The starting design is a 64-residue minibinder that lays two helices against a polymerase nucleotidyl transferase domain-containing protein from Rhodospirillales. The structures and binding effects described here are all computed, not measured in a laboratory.

Target: MNHGLTPSHITIIADVLAPFALQIERVGLFGSRATGTQKPGSDIDLVLYGPLTEAMVDRLWTRFTESLLPVSVDVVAYALIQWPALQRHIDSTMLPLLSQQDLIRLGQKAA

Starting design: SRKRRRVLRLLVKFLRAHSVPYEELLEGVRIMSEIDGKGFSLAEMESVVDEARRRIAAERAAAQ

A model of the two together, with the target as the first chain:
Amino acid sequence: MNHGLTPSHITIIADVLAPFALQIERVGLFGSRATGTQKPGSDIDLVLYGPLTEAMVDRLWTRFTESLLPVSVDVVAYALIQWPALQRHIDSTMLPLLSQQDLIRLGQKAA
Amino acid sequence: SRKRRRVLRLLVKFLRAHSVPYEELLEGVRIMSEIDGKGFSLAEMESVVDEARRRIAAERAAAQ
């Protein structure tokens, strides 16, 4: 599946997520980039699994807005969605992007 | 509010993939709004659903 993200994009995503790496069990794509229907300017829809709070997600939103990514990022925490129909949709279409170990390793190198 | 923005964005993503009755959208918004122990009023829920539907209609019109 071709999600259209370069290694540079993935590095930036990992850098943004790194402060919360211990709370992120894994990172997935959903939406058009997970199904391969994206256009070059399509948003990056990220779902984060793990015990994230709303405050953490709000901070991540700001960090993505301030990042060098050329497209918008919609970051959501799976556990905070609370609507089973949307959670099932994400589960059925999600494309794995980064593991917790990836975030820890990349965050240490970015320092 | 940040909660309204988050719920709205999640609802738009759901609507890109699903066609469900208006009442199911209201239920989804209610559930998502209760994350902090305080749900949206009915007026706010309707406002969010209406805005999400407007955004989807605009996206589909632009895509032609």

On the binder's first helix, Arg6 forms a salt bridge with target Glu54, and Lys13 with target Asp45 and Asp74. Binder Leu10, Leu11 and Phe14 cover a nonpolar patch that includes target Val76, Trp83 and Leu86. From the second helix, Ile31 and Met32 also meet Trp83.

Each candidate carries substitutions in the binder and is compared with the template, the best design so far. The template stays unless a candidate improves on it.

## Candidate 1

Q: In the model, do L11R, A17S and E24Q tighten or loosen the complex?

A: They loosen it greatly, leaving no reliable placement. Leu11 lies against target Trp83, whereas Ala17 and Glu24 only graze the target. A charge replacing that nonpolar contact is the likeliest cause, though it is not tested alone.

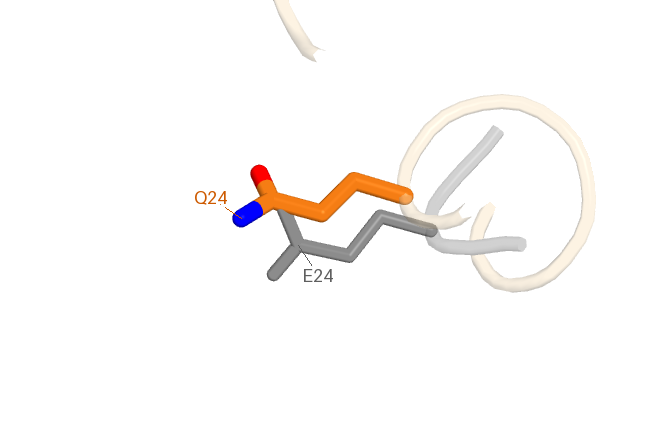
E24Q overlaid on the template's pose, with the old side chain gray, the new one orange and no target residue (otherwise blue) near enough to draw. The close-ups each come from a single predicted structure, whose polar contacts are dashed; a bond that most other predictions lack is treated as absent in the text.

## Candidate 2

Q: What is the predicted binding outcome of R2P and G28D?

A: A large reduction, with no dependable pose. Loop residue Arg2 normally rests on target Asp58, and Gly28 in the second helix skims target Trp83. Proline restricts the backbone and aspartate adds bulk and charge, but their effects cannot be separated here.

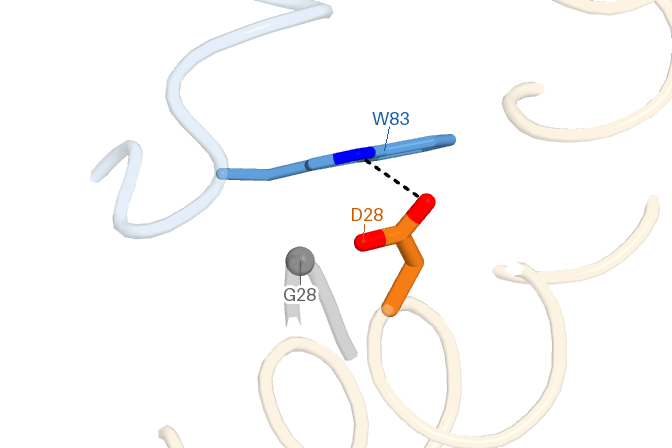
G28D beside target Trp83.

## Candidate 3

Q: After R5E, I31L and I35D, is the binder predicted to attach better?

A: Yes, it attaches better, and all three substitutions enter the template. Position 5 makes no lasting contact either way. Leu31 keeps isoleucine's contacts with target Gln82 and Trp83. In the loop, Asp35 only brushes target Glu54, where isoleucine touches Glu54, Leu80 and Gln82. Binder Leu10 loses target Leu86, while Arg9 gains a salt bridge to target Asp74 that may explain the benefit.

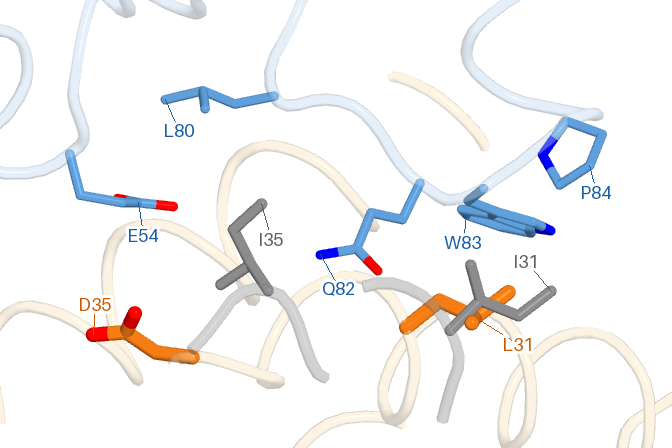
I31L and I35D with target Glu54, Leu80, Gln82, Trp83 and Pro84.

## Candidate 4

Q: Does modelled binding survive R2P, E23D and M32F intact?

A: No, it weakens sharply. Pro2 loses the hydrogen bond that Arg2 now makes with target Thr62, and position 23 stays off the interface. Phe32 meets target Ile81 and Leu86 instead of methionine's partner, Trp83. The rigid ring may fit poorly, but proline is again a suspect.

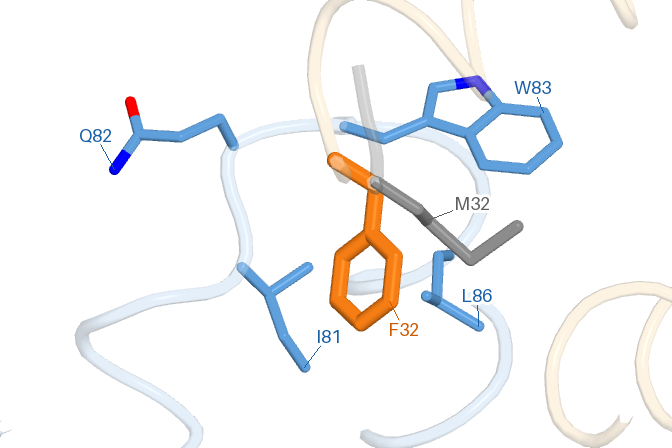
M32F among target Ile81, Gln82, Trp83 and Leu86.

## Candidate 5

Q: Assume K13R and M32V are introduced. Is binding predicted to drop?

A: Yes, steeply, and the binder finds no convincing position. Lys13 pairs with target Asp43, Asp45 and Asp74 beside Phe30, while Met32 touches target Trp83. Arginine keeps the charge but has a broader tip, and valine has less reach than methionine. Either could matter.

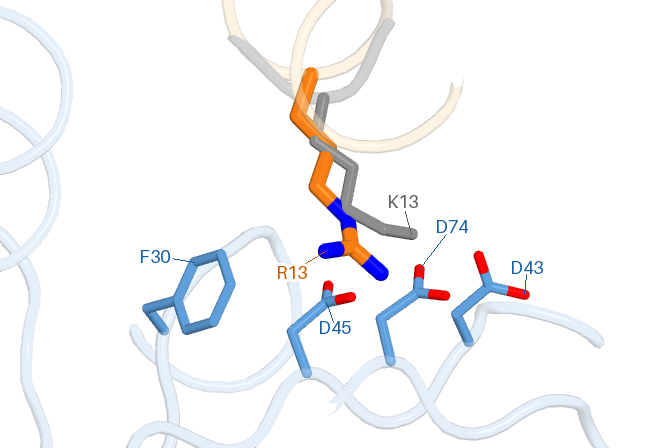
K13R overlaid on the template's pose, with target Phe30, Asp43, Asp45 and Asp74.

## Candidate 6

Q: Do R2Y and R6F tighten or loosen the computed complex?

A: They loosen it. Tyr2 trades the hydrogen bond to target Thr62 for one to Asp58 and leans on Trp61. Phe6 keeps arginine's contact with Trp61 and adds Val76, but cannot form its salt bridge to Glu54. Removing two positive charges near acidic target residues may outweigh the added aromatic contact.

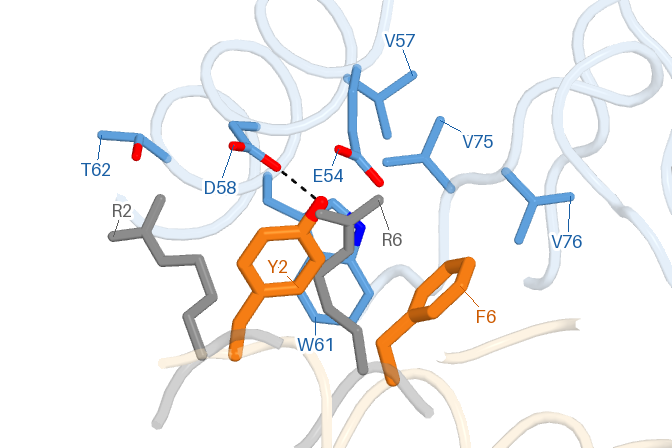
R6F and R2Y near target Glu54, Asp58, Trp61, Thr62 and Val76.

## Candidate 7

Q: What is the expected effect of H18N, V20R and L31E on binding?

A: A reduction. Asn18 retains histidine's hydrogen bond to target His89, though not its packing. Loop residue Val20 has no stable partner, but Arg20 approaches target Arg88, a like charge. Glu31 keeps target Gln82 and loses Trp83. Both the repulsion and the lost nonpolar contact are plausible costs.

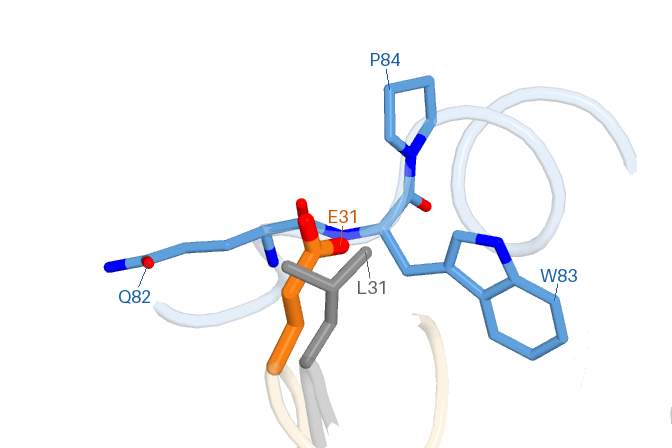
L31E beside target Gln82, Trp83 and Pro84.

## Candidate 8

Q: With L25M and L31D, does the modelled binder attach better than before?

A: No, it attaches less well. Met25, in the second helix, loses leucine's faint contact with target Trp83. Asp31 still touches Trp83 and makes a backbone hydrogen bond with target Gln82. A carboxylate is costly to shield from water, which may make it a poorer neighbour for the ring than leucine.

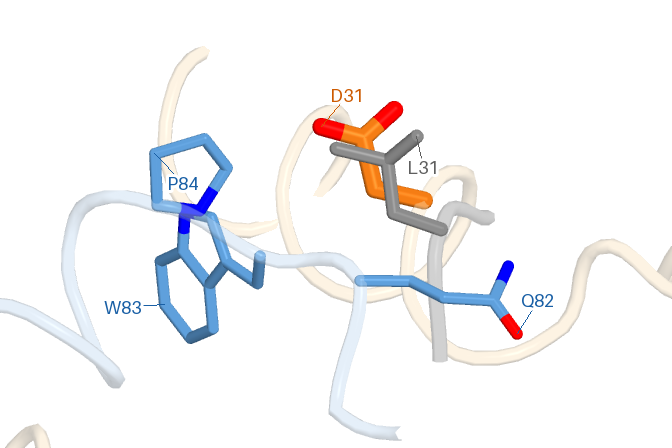
L31D beside target Gln82, Trp83 and Pro84.

## Candidate 9

Q: Does predicted binding come through L11K and F14L intact?

A: No, it weakens severely, and no trustworthy pose remains. Leu11 and Phe14 both touch target Trp83, and Phe14 also spans Ala85 and Leu86. Adding a charge while shrinking the neighbouring side chain probably undermines this hydrophobic patch.

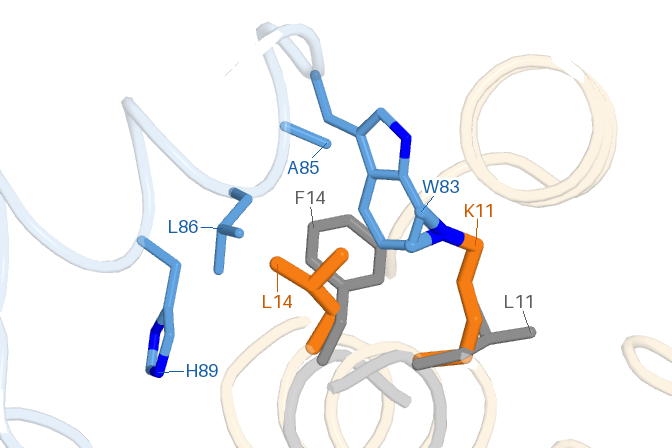
F14L and L11K with target Trp83, Ala85, Leu86 and His89.

## Candidate 10

Q: Suppose R2Q and L25V are made. Is binding predicted to drop?

A: No, it stays about level, so the template is kept. Gln2 exchanges the hydrogen bond to target Thr62 for contact with Trp61, and Val25 no longer grazes target Trp83. Neither original contact appears essential.

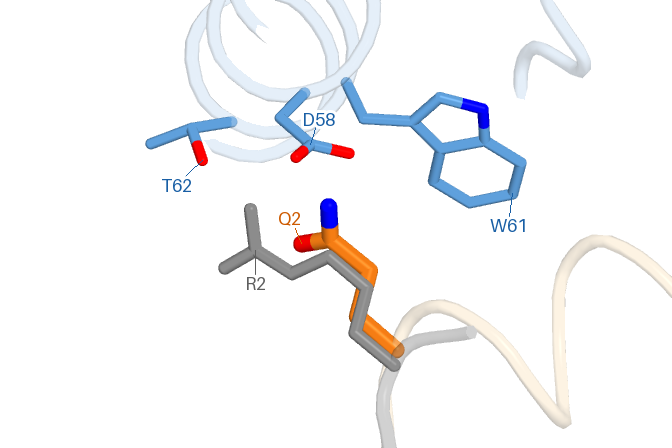
R2Q near target Asp58, Trp61 and Thr62.

## Candidate 11

Q: In the model, do L11Y and G28A tighten or loosen the complex?

A: They loosen it greatly. Tyr11 still meets target Trp83, and Ala28 presses on it where glycine hardly does. However, binder Leu31 loses Trp83, and His18 loses its packing against target His89. Extra bulk around the tryptophan may displace other contacts.

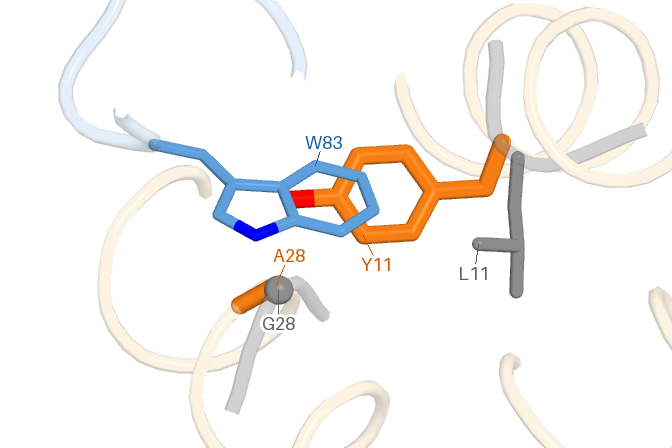
L11Y and G28A around target Trp83.

## Candidate 12

Q: What is the computed binding outcome of R9E, E24M and L25I?

A: A large reduction, with the binder's position left uncertain. Glu24 and Leu25 only skim target Trp83, but Arg9 forms salt bridges with target Asp43 and Asp74. Reversing its charge probably turns attraction into repulsion.

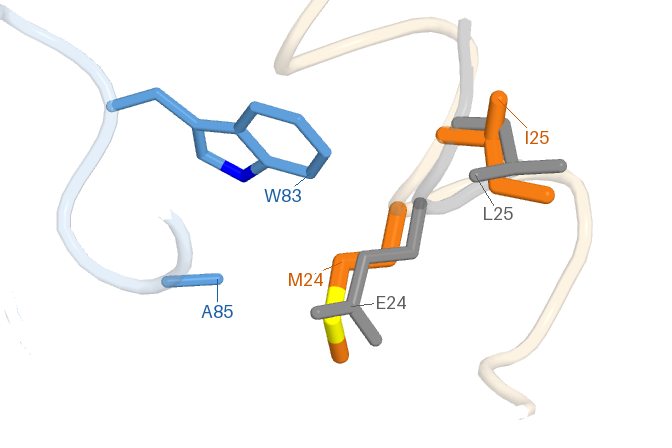
E24M and L25I overlaid on the template's pose, near target Trp83 and Ala85.

## Candidate 13

Q: After K13R and G28P, is the binder expected to attach better?

A: No, much less well. Arg13 preserves lysine's salt bridges but no longer nestles against target Asp74. Pro28 sits closer against target Trp83 than glycine, and binder Leu31 loses that ring. Proline may strain the second helix, although K13R has now featured in two large declines.

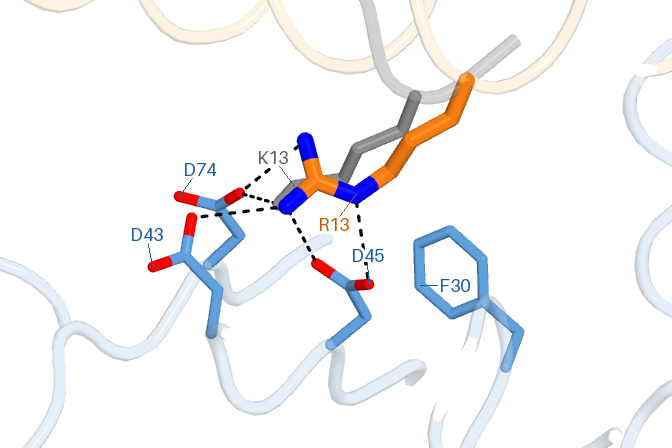
K13R with target Phe30, Asp43, Asp45 and Asp74.

## Candidate 14

Q: Does modelled binding survive L10V and L31K intact?

A: No, it weakens greatly. The shorter Val10 touches target Leu86 instead of Val76, and Lys31 keeps target Gln82 but loses Trp83. Both helices give up a nonpolar contact, which could account for the decline.

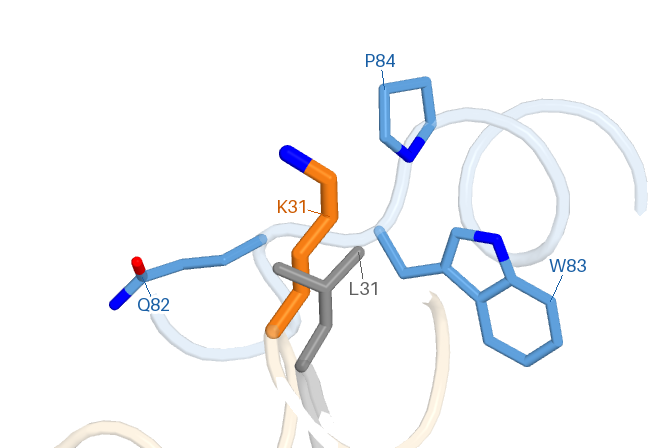
L31K beside target Gln82, Trp83 and Pro84.

## Candidate 15

Q: Assume A17D, G28D and L31E are introduced. Is binding predicted to drop?

A: No, it stays roughly level in a shifted pose, and the template stands. Asp17 loses alanine's light touch on target His89, Glu31 leaves the interface, and binder Phe14 loses target Trp83 and Ala85. Asp28, however, lies against target Trp83 and Pro84, hydrogen-bonds to the Ala85 backbone and forms a salt bridge with Arg88. These gains may offset the losses, so G28D is tolerated in some contexts.

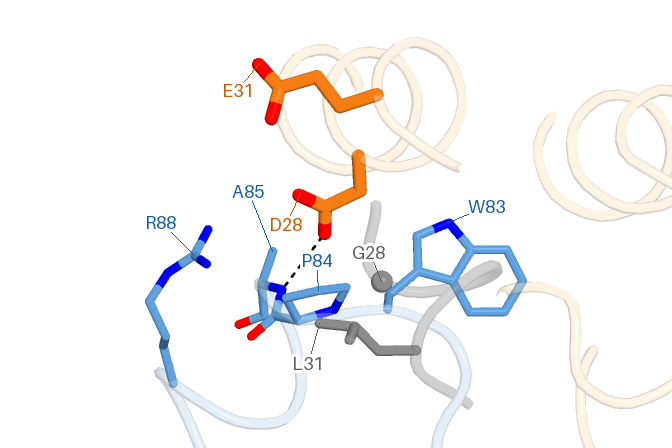
G28D and L31E, with the old binder overlaid on the new pose, near target Trp83, Pro84, Ala85 and Arg88.

## Candidate 16

Q: Do L10F, L11E and H18A tighten or loosen the predicted complex?

A: They loosen it drastically, and no credible pose emerges. Phenylalanine may crowd Leu10's place by target Val76, glutamate brings charge to Leu11's place by Trp83, and alanine cannot make His18's hydrogen bond to His89. Their separate costs are unknown.

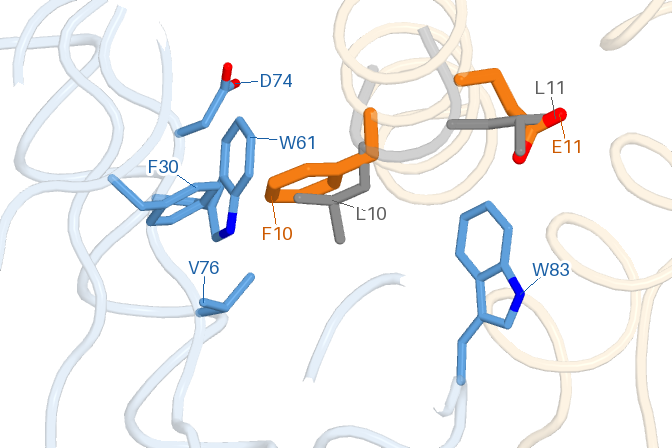
L10F and L11E with target Phe30, Trp61, Asp74, Val76 and Trp83.

## Candidate 17

Q: What is the predicted binding outcome of R2Q, L10H and F14L?

A: A large reduction, without a reliable placement. R2Q removes Arg2's bond to target Thr62 but is tolerated in candidate 10. That points to the first helix, where polar histidine replaces Leu10 against target Val76 and leucine offers less surface than Phe14 for Trp83, Ala85 and Leu86.

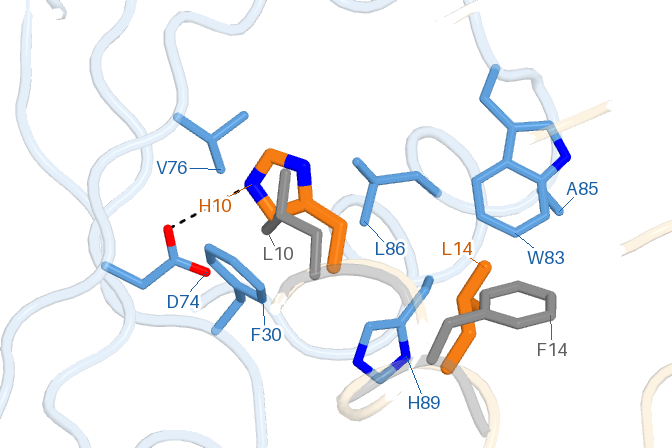
F14L and L10H with target Phe30, Asp74, Val76, Trp83, Ala85, Leu86 and His89.

## Candidate 18

Q: After R2M and H18N, is the binder predicted to attach better?

A: Yes, it attaches better, and both substitutions are kept. Met2 gives up the bond to target Thr62 and gains no regular partner. Asn18 keeps the hydrogen bond to target His89, while binder Phe14 takes over histidine's packing there. Yet binder Arg6 loses its salt bridge to target Glu54, and Asp35 nears that like charge. The contacts do not clearly explain the gain.

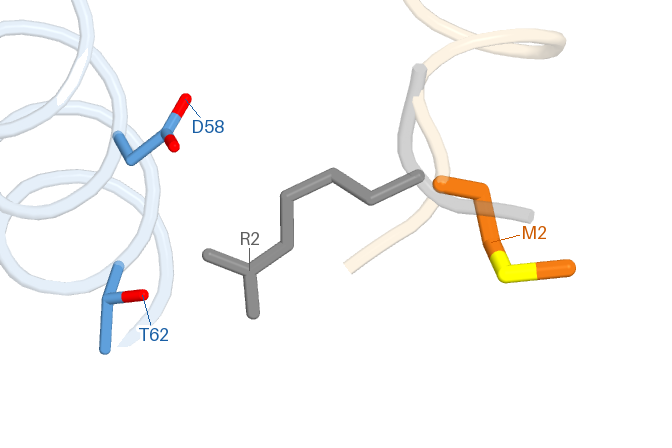
R2M near target Asp58 and Thr62.

## What the target wants

The best design overall is candidate 18, which carries R2M, R5E, H18N, I31L and I35D. It is predicted to bind far better than the start, with a confidently modelled interface.

Final design: SMKRERVLRLLVKFLRANSVPYEELLEGVRLMSEDDGKGFSLAEMESVVDEARRRIAAERAAAQ

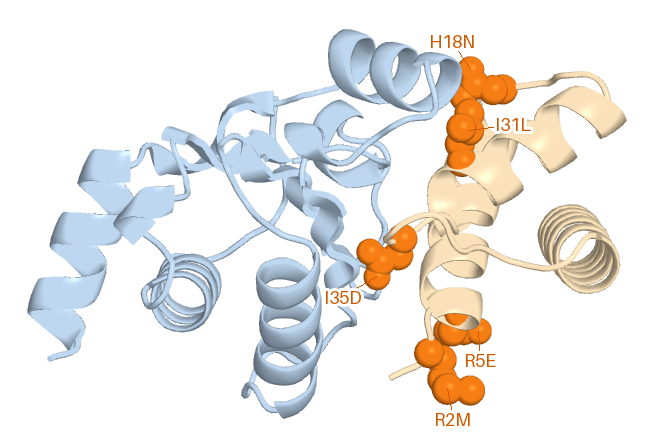
The final complex, with the target pale blue, the binder pale orange and side chains that differ from the start as orange spheres.

The predictions favor a closely fitted nonpolar core. Binder Leu11, Phe14, Leu31 and Met32 surround target Trp83, with Phe14 extending to Ala85, Leu86 and His89, while Leu10 covers Phe30 and Val76. Beside this core, they favor positive side chains facing the target's acids: Arg9 and Lys13 at the Asp43, Asp45 and Asp74 cluster, Lys3 at Glu54, and Arg6 at Asp58. Position 18 suits a hydrogen-bonding partner for target His89, and position 2 accepts several side chains.

Because substitutions always come in groups, the cautions are inferences. The predictions argue against changing the size or polarity of binder residues 10, 11, 14 and 32, reversing the charge at 9, putting arginine at 13, or using proline at 2 or 28. Charge at 31 is also disfavored, breaking even only in a shifted pose where Asp28 reaches target Arg88.